# Fitting a minibinder to a patch of charges, prolines and an aromatic ring

How does a small protein grip a surface where charged and greasy groups sit side by side? That was the problem posed by a site on a DUF2795 domain-containing protein from Streptomyces. One helix presented glutamate, lysine, arginine and phenylalanine, with a pair of prolines nearby. Covering nonpolar groups is generally favorable, but taking water away from a charge is costly unless something replaces it.

The target sequence, possibly one domain of the full protein: MAGISPPDLQKALSGVGYPADSEQLRQAAEHNHAPKEVTDRISHLGKRTFENPAEVSKAVFRDE

The starting minibinder, 92 residues long: EKKLHGYTGEEFKKLSVEEKQRLLNNVEDDMKKFLKEAGDTVEEKVRNIFEYADILEEALKEPGLDKEVRGKVISVLSKLAMIAWEKRKKHQ

Backbone model:
Amino acid sequence: MAGISPPDLQKALSGVGYPADSEQLRQAAEHNHAPKEVTDRISHLGKRTFENPAEVSKAVFRDE
Amino acid sequence: EKKLHGYTGEEFKKLSVEEKQRLLNNVEDDMKKFLKEAGDTVEEKVRNIFEYADILEEALKEPGLDKEVRGKVISVLSKLAMIAWEKRKKHQ
């Protein structure tokens, strides 16, 4: 099971300004050339606003 | 049931800004104590870790927290995500 790791996510979202919504995160991951697995996982977060990168990590990894 | 400095999430929300600030200033130490009692199975530990993280995330909504205290809470949240991920990986 090759999943994404917290460091993979951190790299993908480098430079994001918070608060950020899910679409802004997806666009940032694409800009940073993140693997498809990362951008797909972000697209499944639903529509919400995140106040900091740790909130994103919580949302991504809770549903692993 | 009581996860953050002995408070449930609902109890913690009702604390004054000053009390929240004092308690969250020591959040890393509280996390370490919490992790020692987080459950018997990997599944229980991971679930309890994210419930603890929910309380911290809600606490960050308090507009009166100092920037330094916010940083400590965000740091602990990041550590909790890593810890949960590592526990699942080792369980596989």

Every structure and every effect on binding described here was computed rather than measured.

The binder met the target with its third and fourth helices. Helix 3 faced the target's charged stretch from Glu55 to Arg62, while helix 4 ran from target Asn52 toward Phe61 and the segment from Ile4 to Pro7. Each step made one substitution in the working design, meaning the best design up to that point.

## Where helices 3 and 4 meet the target

The first step, F50V, was predicted to impair binding severely. On helix 3, the binder's Phe50 had rested against target Lys58, Phe61 and Arg62, whereas the valine variant could not be placed reliably on the target. A phenyl ring can lie against both another ring and the hydrocarbon stems of basic side chains, and valine was probably too short to do so. Phe50 stayed.

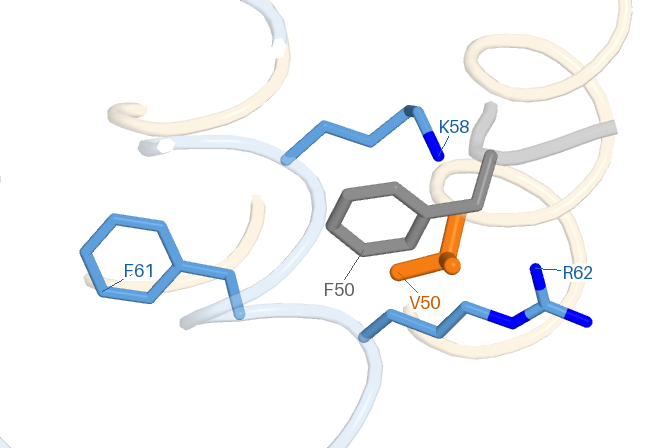
F50V with target Lys58, Phe61 and Arg62, showing the old side chain in gray, the new one in orange and target residues in blue. Throughout, dashed lines are the polar contacts of just the one model drawn; only those that persist from model to model count as bonds in the text.

I74N, on helix 4, scored far below the working design. The binder's Ile74 had leaned on target Asn52, but asparagine only grazed that residue and Ala54. Binder Ala53 and Ala81 also lost their contacts with target Lys58 and Ser57, respectively. Nonpolar bulk seemed to help seat the helix even beside a polar partner, and isoleucine was retained.

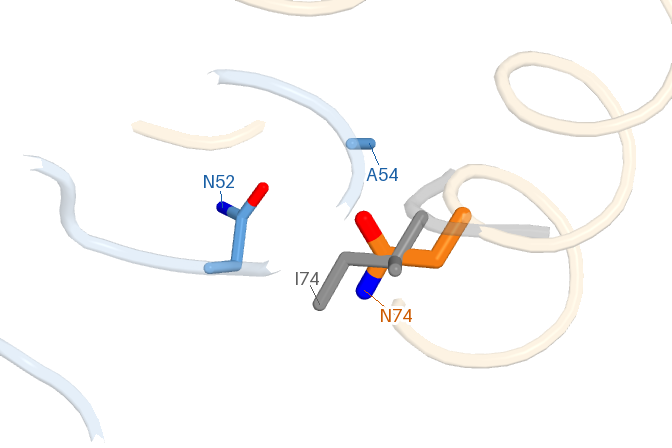
I74N beside target Asn52 and Ala54.

With R88K, the binder was predicted to bind more weakly. Its Arg88, far along helix 4, had hydrogen-bonded to the backbone of target Phe61 and Arg62 and lain against Glu64. Lysine kept only the bond to Phe61, and binder Ala81 parted from target Ser57. Since the charge was unchanged, the likely loss was arginine's broad guanidinium group, which donates hydrogen bonds in several directions. The substitution was dropped.

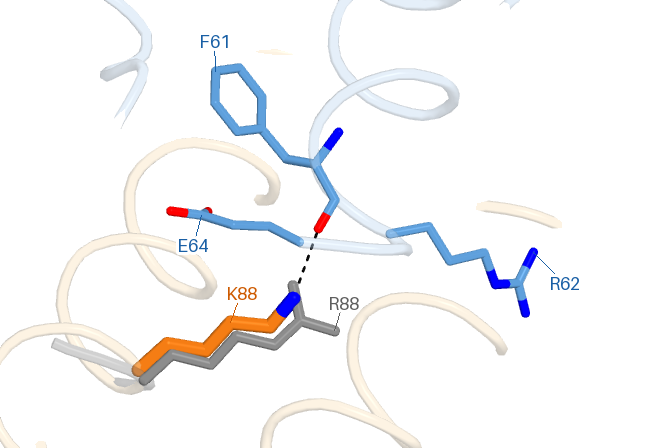
R88K with target Phe61, Arg62 and Glu64.

L77A was predicted to improve binding and entered the working design. On helix 4, leucine had pressed against target Ala54, which alanine hardly reached. Binder Ile74 gained a contact with target Pro53, while binder Glu57 stopped lying against target Lys58 but kept their salt bridge. One reading is that leucine had crowded this spot, and trimming it let the helix settle.

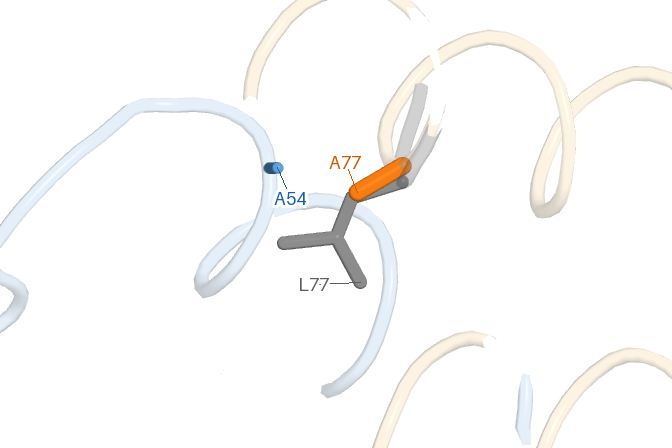
L77A opposite target Ala54.

## The charged face and the binder's N-terminus

E57K was computed to be strongly unfavorable. The binder's Glu57, on helix 3, had sat against the like-charged target Glu55 while forming a salt bridge with target Lys58. Lysine might have suited the acidic neighbor, yet no dependable binding arrangement emerged. The pairing with Lys58 apparently outweighed any repulsion from Glu55, and glutamate remained.

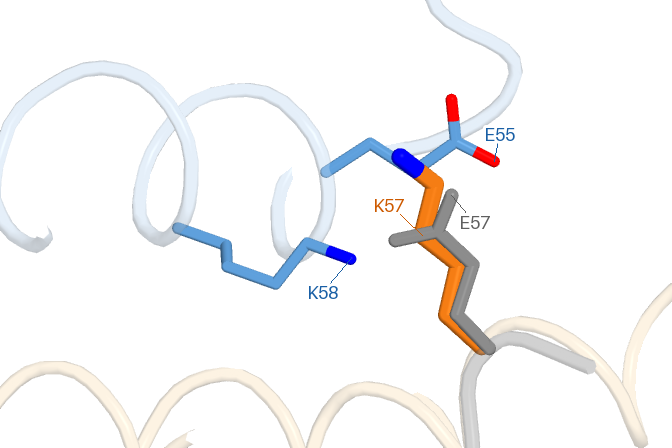
E57K laid onto the earlier design's pose, with target Glu55 and Lys58.

K2V scored above the working design and was carried forward alongside L77A. Position 2 lay in a loop at the binder's N-terminus, where neither lysine nor valine made a lasting contact with the target. The contacts did not explain this gain.

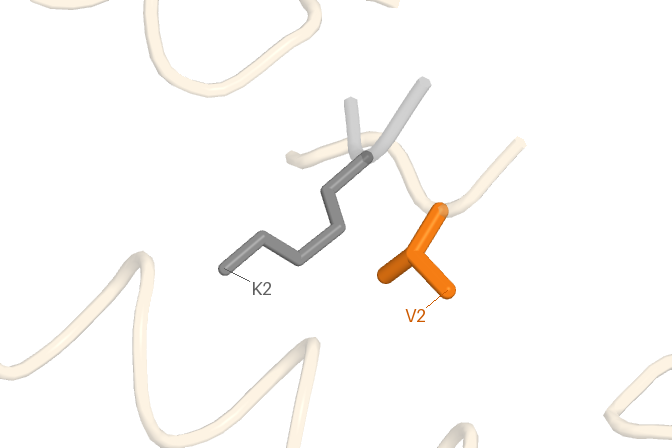
K2V, with no target residue near enough to draw.

## Along the target helix, from Ala54 to Arg62

A77S left predicted binding about where it was. Like alanine, serine at this helix 4 position only brushed target Ala54. Together with the leucine comparison, this suggested that small size mattered more here than polarity. The working design kept Ala77.

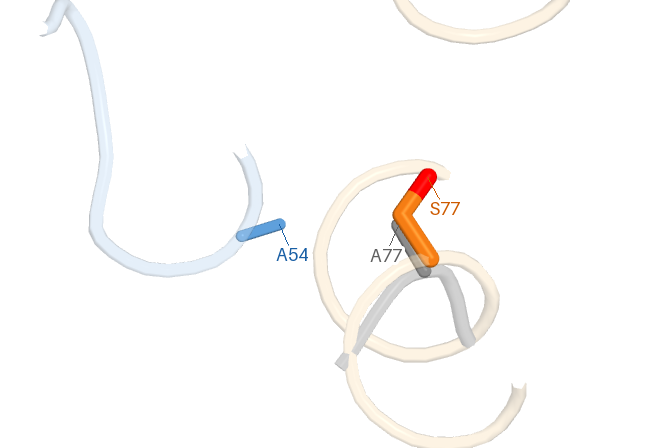
A77S next to target Ala54.

The A53L variant was predicted to bind more weakly and was set aside. In the working design, Ala53 on helix 3 made only glancing contact with target Lys58. Leucine made fuller contact, but binder Ala81 came away from target Ser57. The larger side chain may have propped the surfaces apart, paying for a local contact with a poorer fit on the neighboring helix.

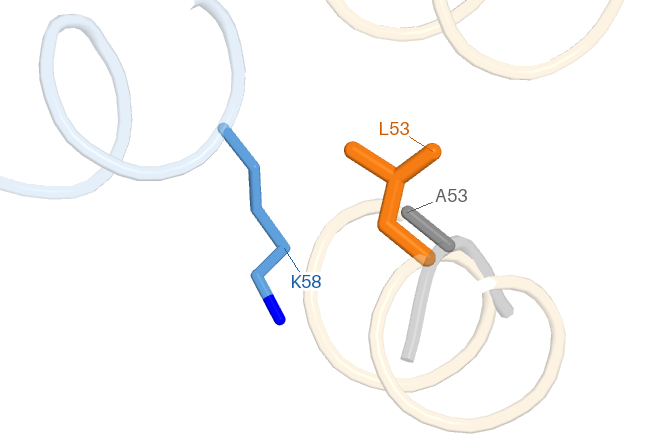
A53L beside target Lys58.

F50Q scored far below the working design. The contacts of binder Phe50 with target Lys58, Phe61 and Arg62 gave way to a complex with no trustworthy geometry. Glutamine reaches farther than valine, but its polar amide was presumably a poor replacement for a broad hydrophobic ring. Phenylalanine was kept.

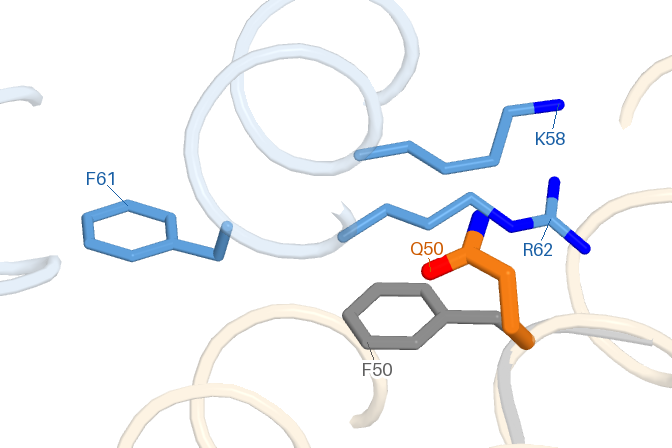
F50Q laid onto the earlier design's pose, with target Lys58, Phe61 and Arg62.

E51D was computed to be roughly neutral. The binder's Glu51, on helix 3, had scarcely reached target Arg62, whereas aspartate formed a salt bridge with it. An added ion pair can be worth little when water competes for both partners, and Arg62 already had a partner in binder Asp54. Either might explain the result, and Glu51 stayed.

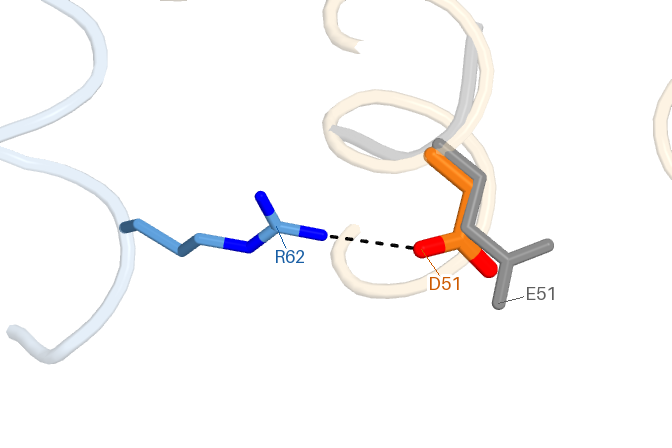
E51D with target Arg62.

For F50D, the prediction was a large loss of binding. With aspartate in place of the ring that had nestled against target Lys58, Phe61 and Arg62, the binder's position became uncertain. An acid might look attractive between lysine and arginine, but this spot appeared to depend on their nonpolar stems and the adjacent phenyl ring. The working design was unchanged.

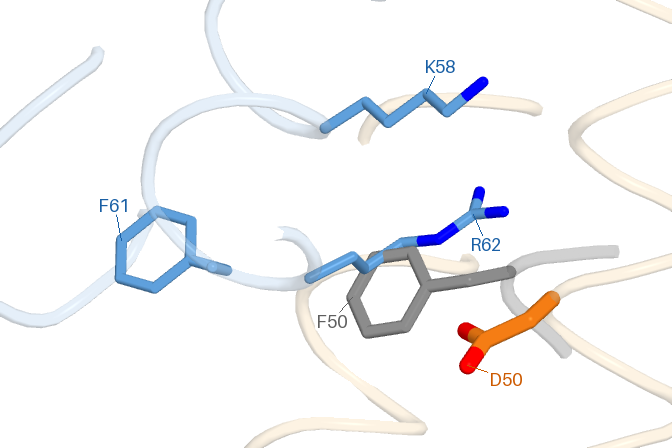
F50D among target Lys58, Phe61 and Arg62.

D54W was predicted to impair binding greatly and was discarded. From helix 3, the binder's Asp54 had formed salt bridges with target Lys58 and Arg62, and the tryptophan variant found no convincing way to dock. Lost charge, added bulk or both could have been responsible. Binder positions 50 and 54, about a helical turn apart, seemed to serve the same basic residues with quite different chemistry.

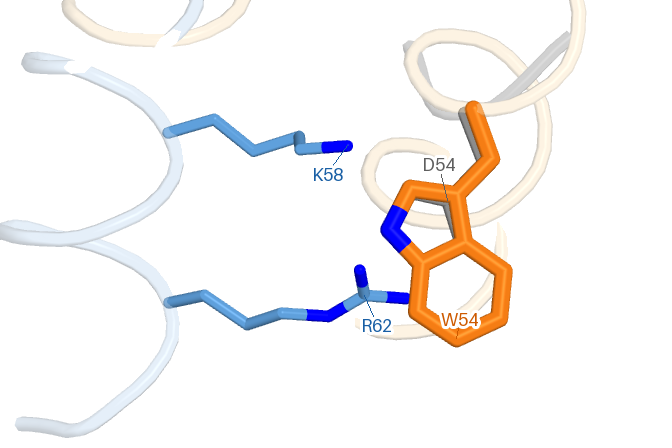
D54W laid onto the earlier design's pose, with target Lys58 and Arg62.

E57R also scored far below the working design. Binder Glu57 had touched target Glu55 and paired with Lys58, but with arginine the complex could not be modelled with confidence. Lysine had behaved the same way, pointing to charge reversal beside target Lys58 as the likely trouble. Glutamate again held its place.

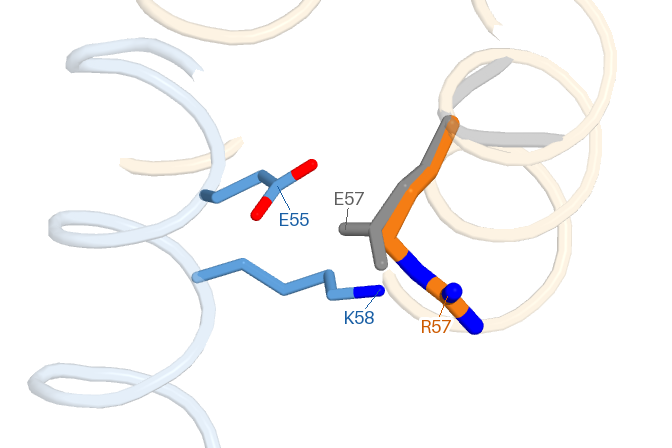
E57R laid onto the earlier design's pose, with target Glu55 and Lys58.

F50Y was computed to be highly unfavorable. Tyrosine preserved the contacts of binder Phe50 with target Lys58 and Arg62 but lost the one with Phe61, and binder Ala81 no longer met target Ser57. An aromatic ring alone was evidently insufficient. The extra hydroxyl may have lacked room or been costly to bury, and the substitution was not adopted.

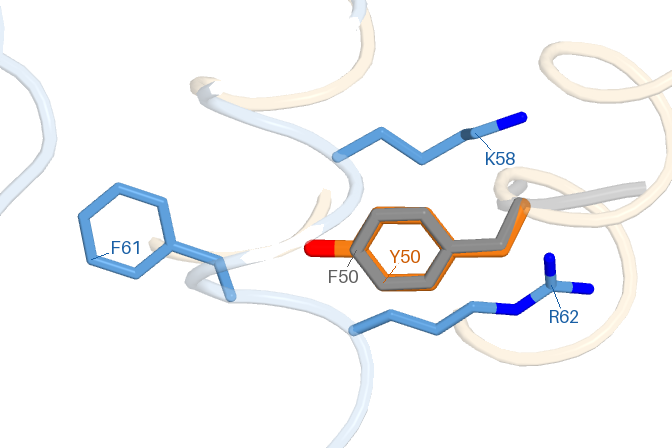
F50Y with target Lys58, Phe61 and Arg62.

## The rim and the center of the patch

M82R scored about level with the working design. On helix 4, Met82 had covered target Pro6 and Pro7, while arginine contacted only Pro6. Its long stem may have replaced enough of methionine's nonpolar surface while leaving the charged tip in water. With no clear gain, methionine remained.

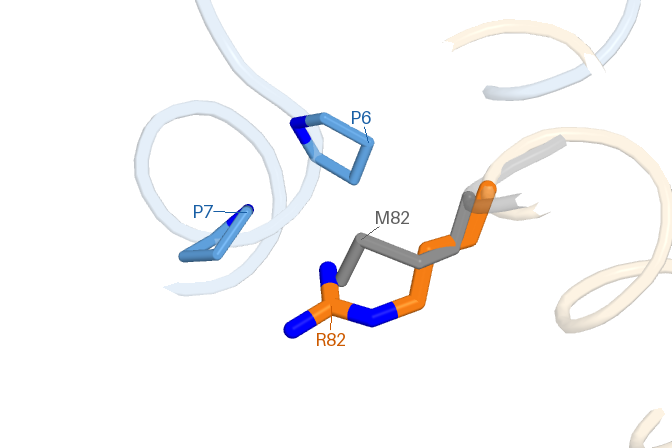
M82R beside target Pro6 and Pro7.

The F50E variant was predicted to bind far more weakly. Where binder Phe50 had fitted against target Lys58, Phe61 and Arg62, glutamate yielded no well-defined complex. Its longer reach did not rescue the acidic group tried with aspartate, supporting the inference that this position needed a closely fitting nonpolar ring. Phe50 was retained.

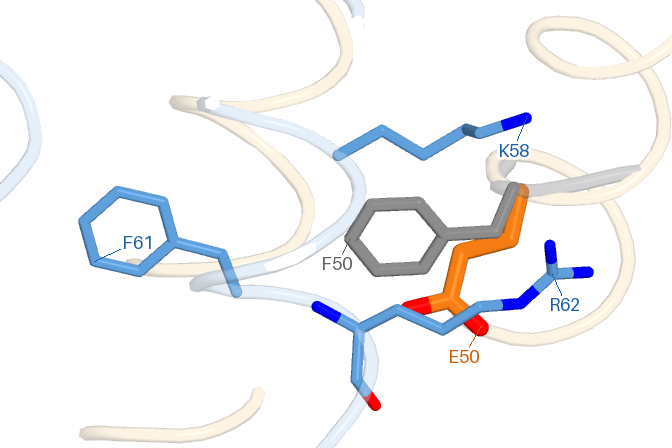
F50E laid onto the earlier design's pose, with target Lys58, Phe61 and Arg62.

L60Y made no appreciable difference to predicted binding. The binder's Leu60, on helix 3, had only skimmed target Asn52, and tyrosine lay more fully against it. Extra contact with this polar loop perhaps returned no more than it cost in lost interactions with water. The working design kept leucine.

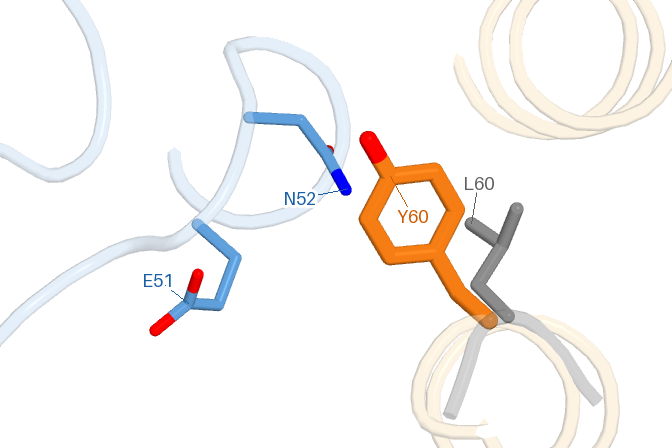
L60Y near target Glu51 and Asn52.

With A81V, the binder was predicted to bind more tightly, and the substitution was kept. Alanine on helix 4 had contacted only target Ser57. Valine maintained that contact and reached Lys58 and Phe61 as well. Its added methyl groups probably filled spare room beside the target residues that binder Phe50 already engaged, extending the nonpolar center of the interface.

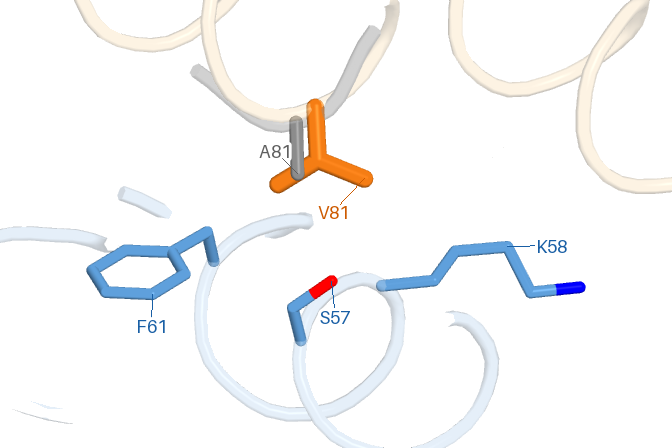
A81V with target Ser57, Lys58 and Phe61.

## The whole interface

The best design overall carried K2V/L77A/A81V. It scored far above the starting design, and its interface was predicted with confidence.

Its sequence: EVKLHGYTGEEFKKLSVEEKQRLLNNVEDDMKKFLKEAGDTVEEKVRNIFEYADILEEALKEPGLDKEVRGKVISVASKLVMIAWEKRKKHQ

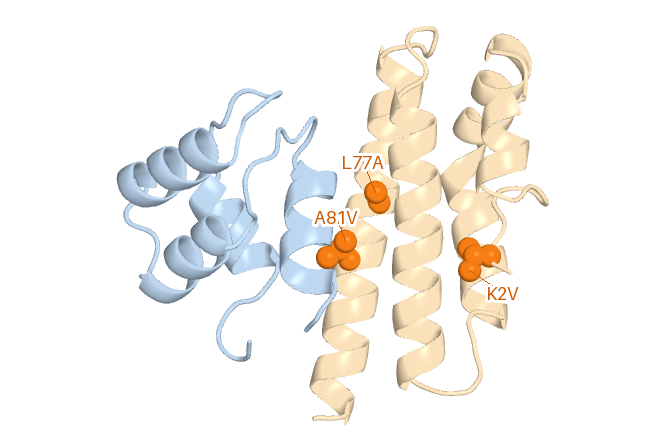
The whole final complex, with the target in pale blue, the binder in pale orange and side chains that differ from the start as orange spheres.

## What this target wants from a binder

The predictions favored a snug nonpolar center against target Lys58, Phe61 and Arg62. Binder position 50 called for phenylalanine, with smaller, polar and acidic replacements, and even tyrosine, scoring far below it. Valine suited position 81, and isoleucine at 74 was much preferred to asparagine beside target Asn52. Small residues were favored at 53 and 77: alanine at the former, and alanine or serine at the latter.

Around that center, the models favored acids at binder positions 54 and 57, with Asp54 pairing with target Lys58 and Arg62, and Glu57 with Lys58. Arginine at 88 engaged the target backbone better than lysine did. Binder Trp85 hydrogen-bonded to the backbone of target Ile4 and lay against Ser5, Pro6 and Phe61, although no substitution tested its importance. Binder positions 51, 60 and 82 tolerated the alternatives tried, and valine at 2 was favored for reasons the contacts did not reveal.

The predictions argued against replacing the binder's Phe50, placing a positive charge at 57, trading the acid at 54 for a bulky ring, or putting leucine at 53 or 77. Added bulk was computed to pay off at position 81, where a modestly larger nonpolar side chain could reach the center of the patch.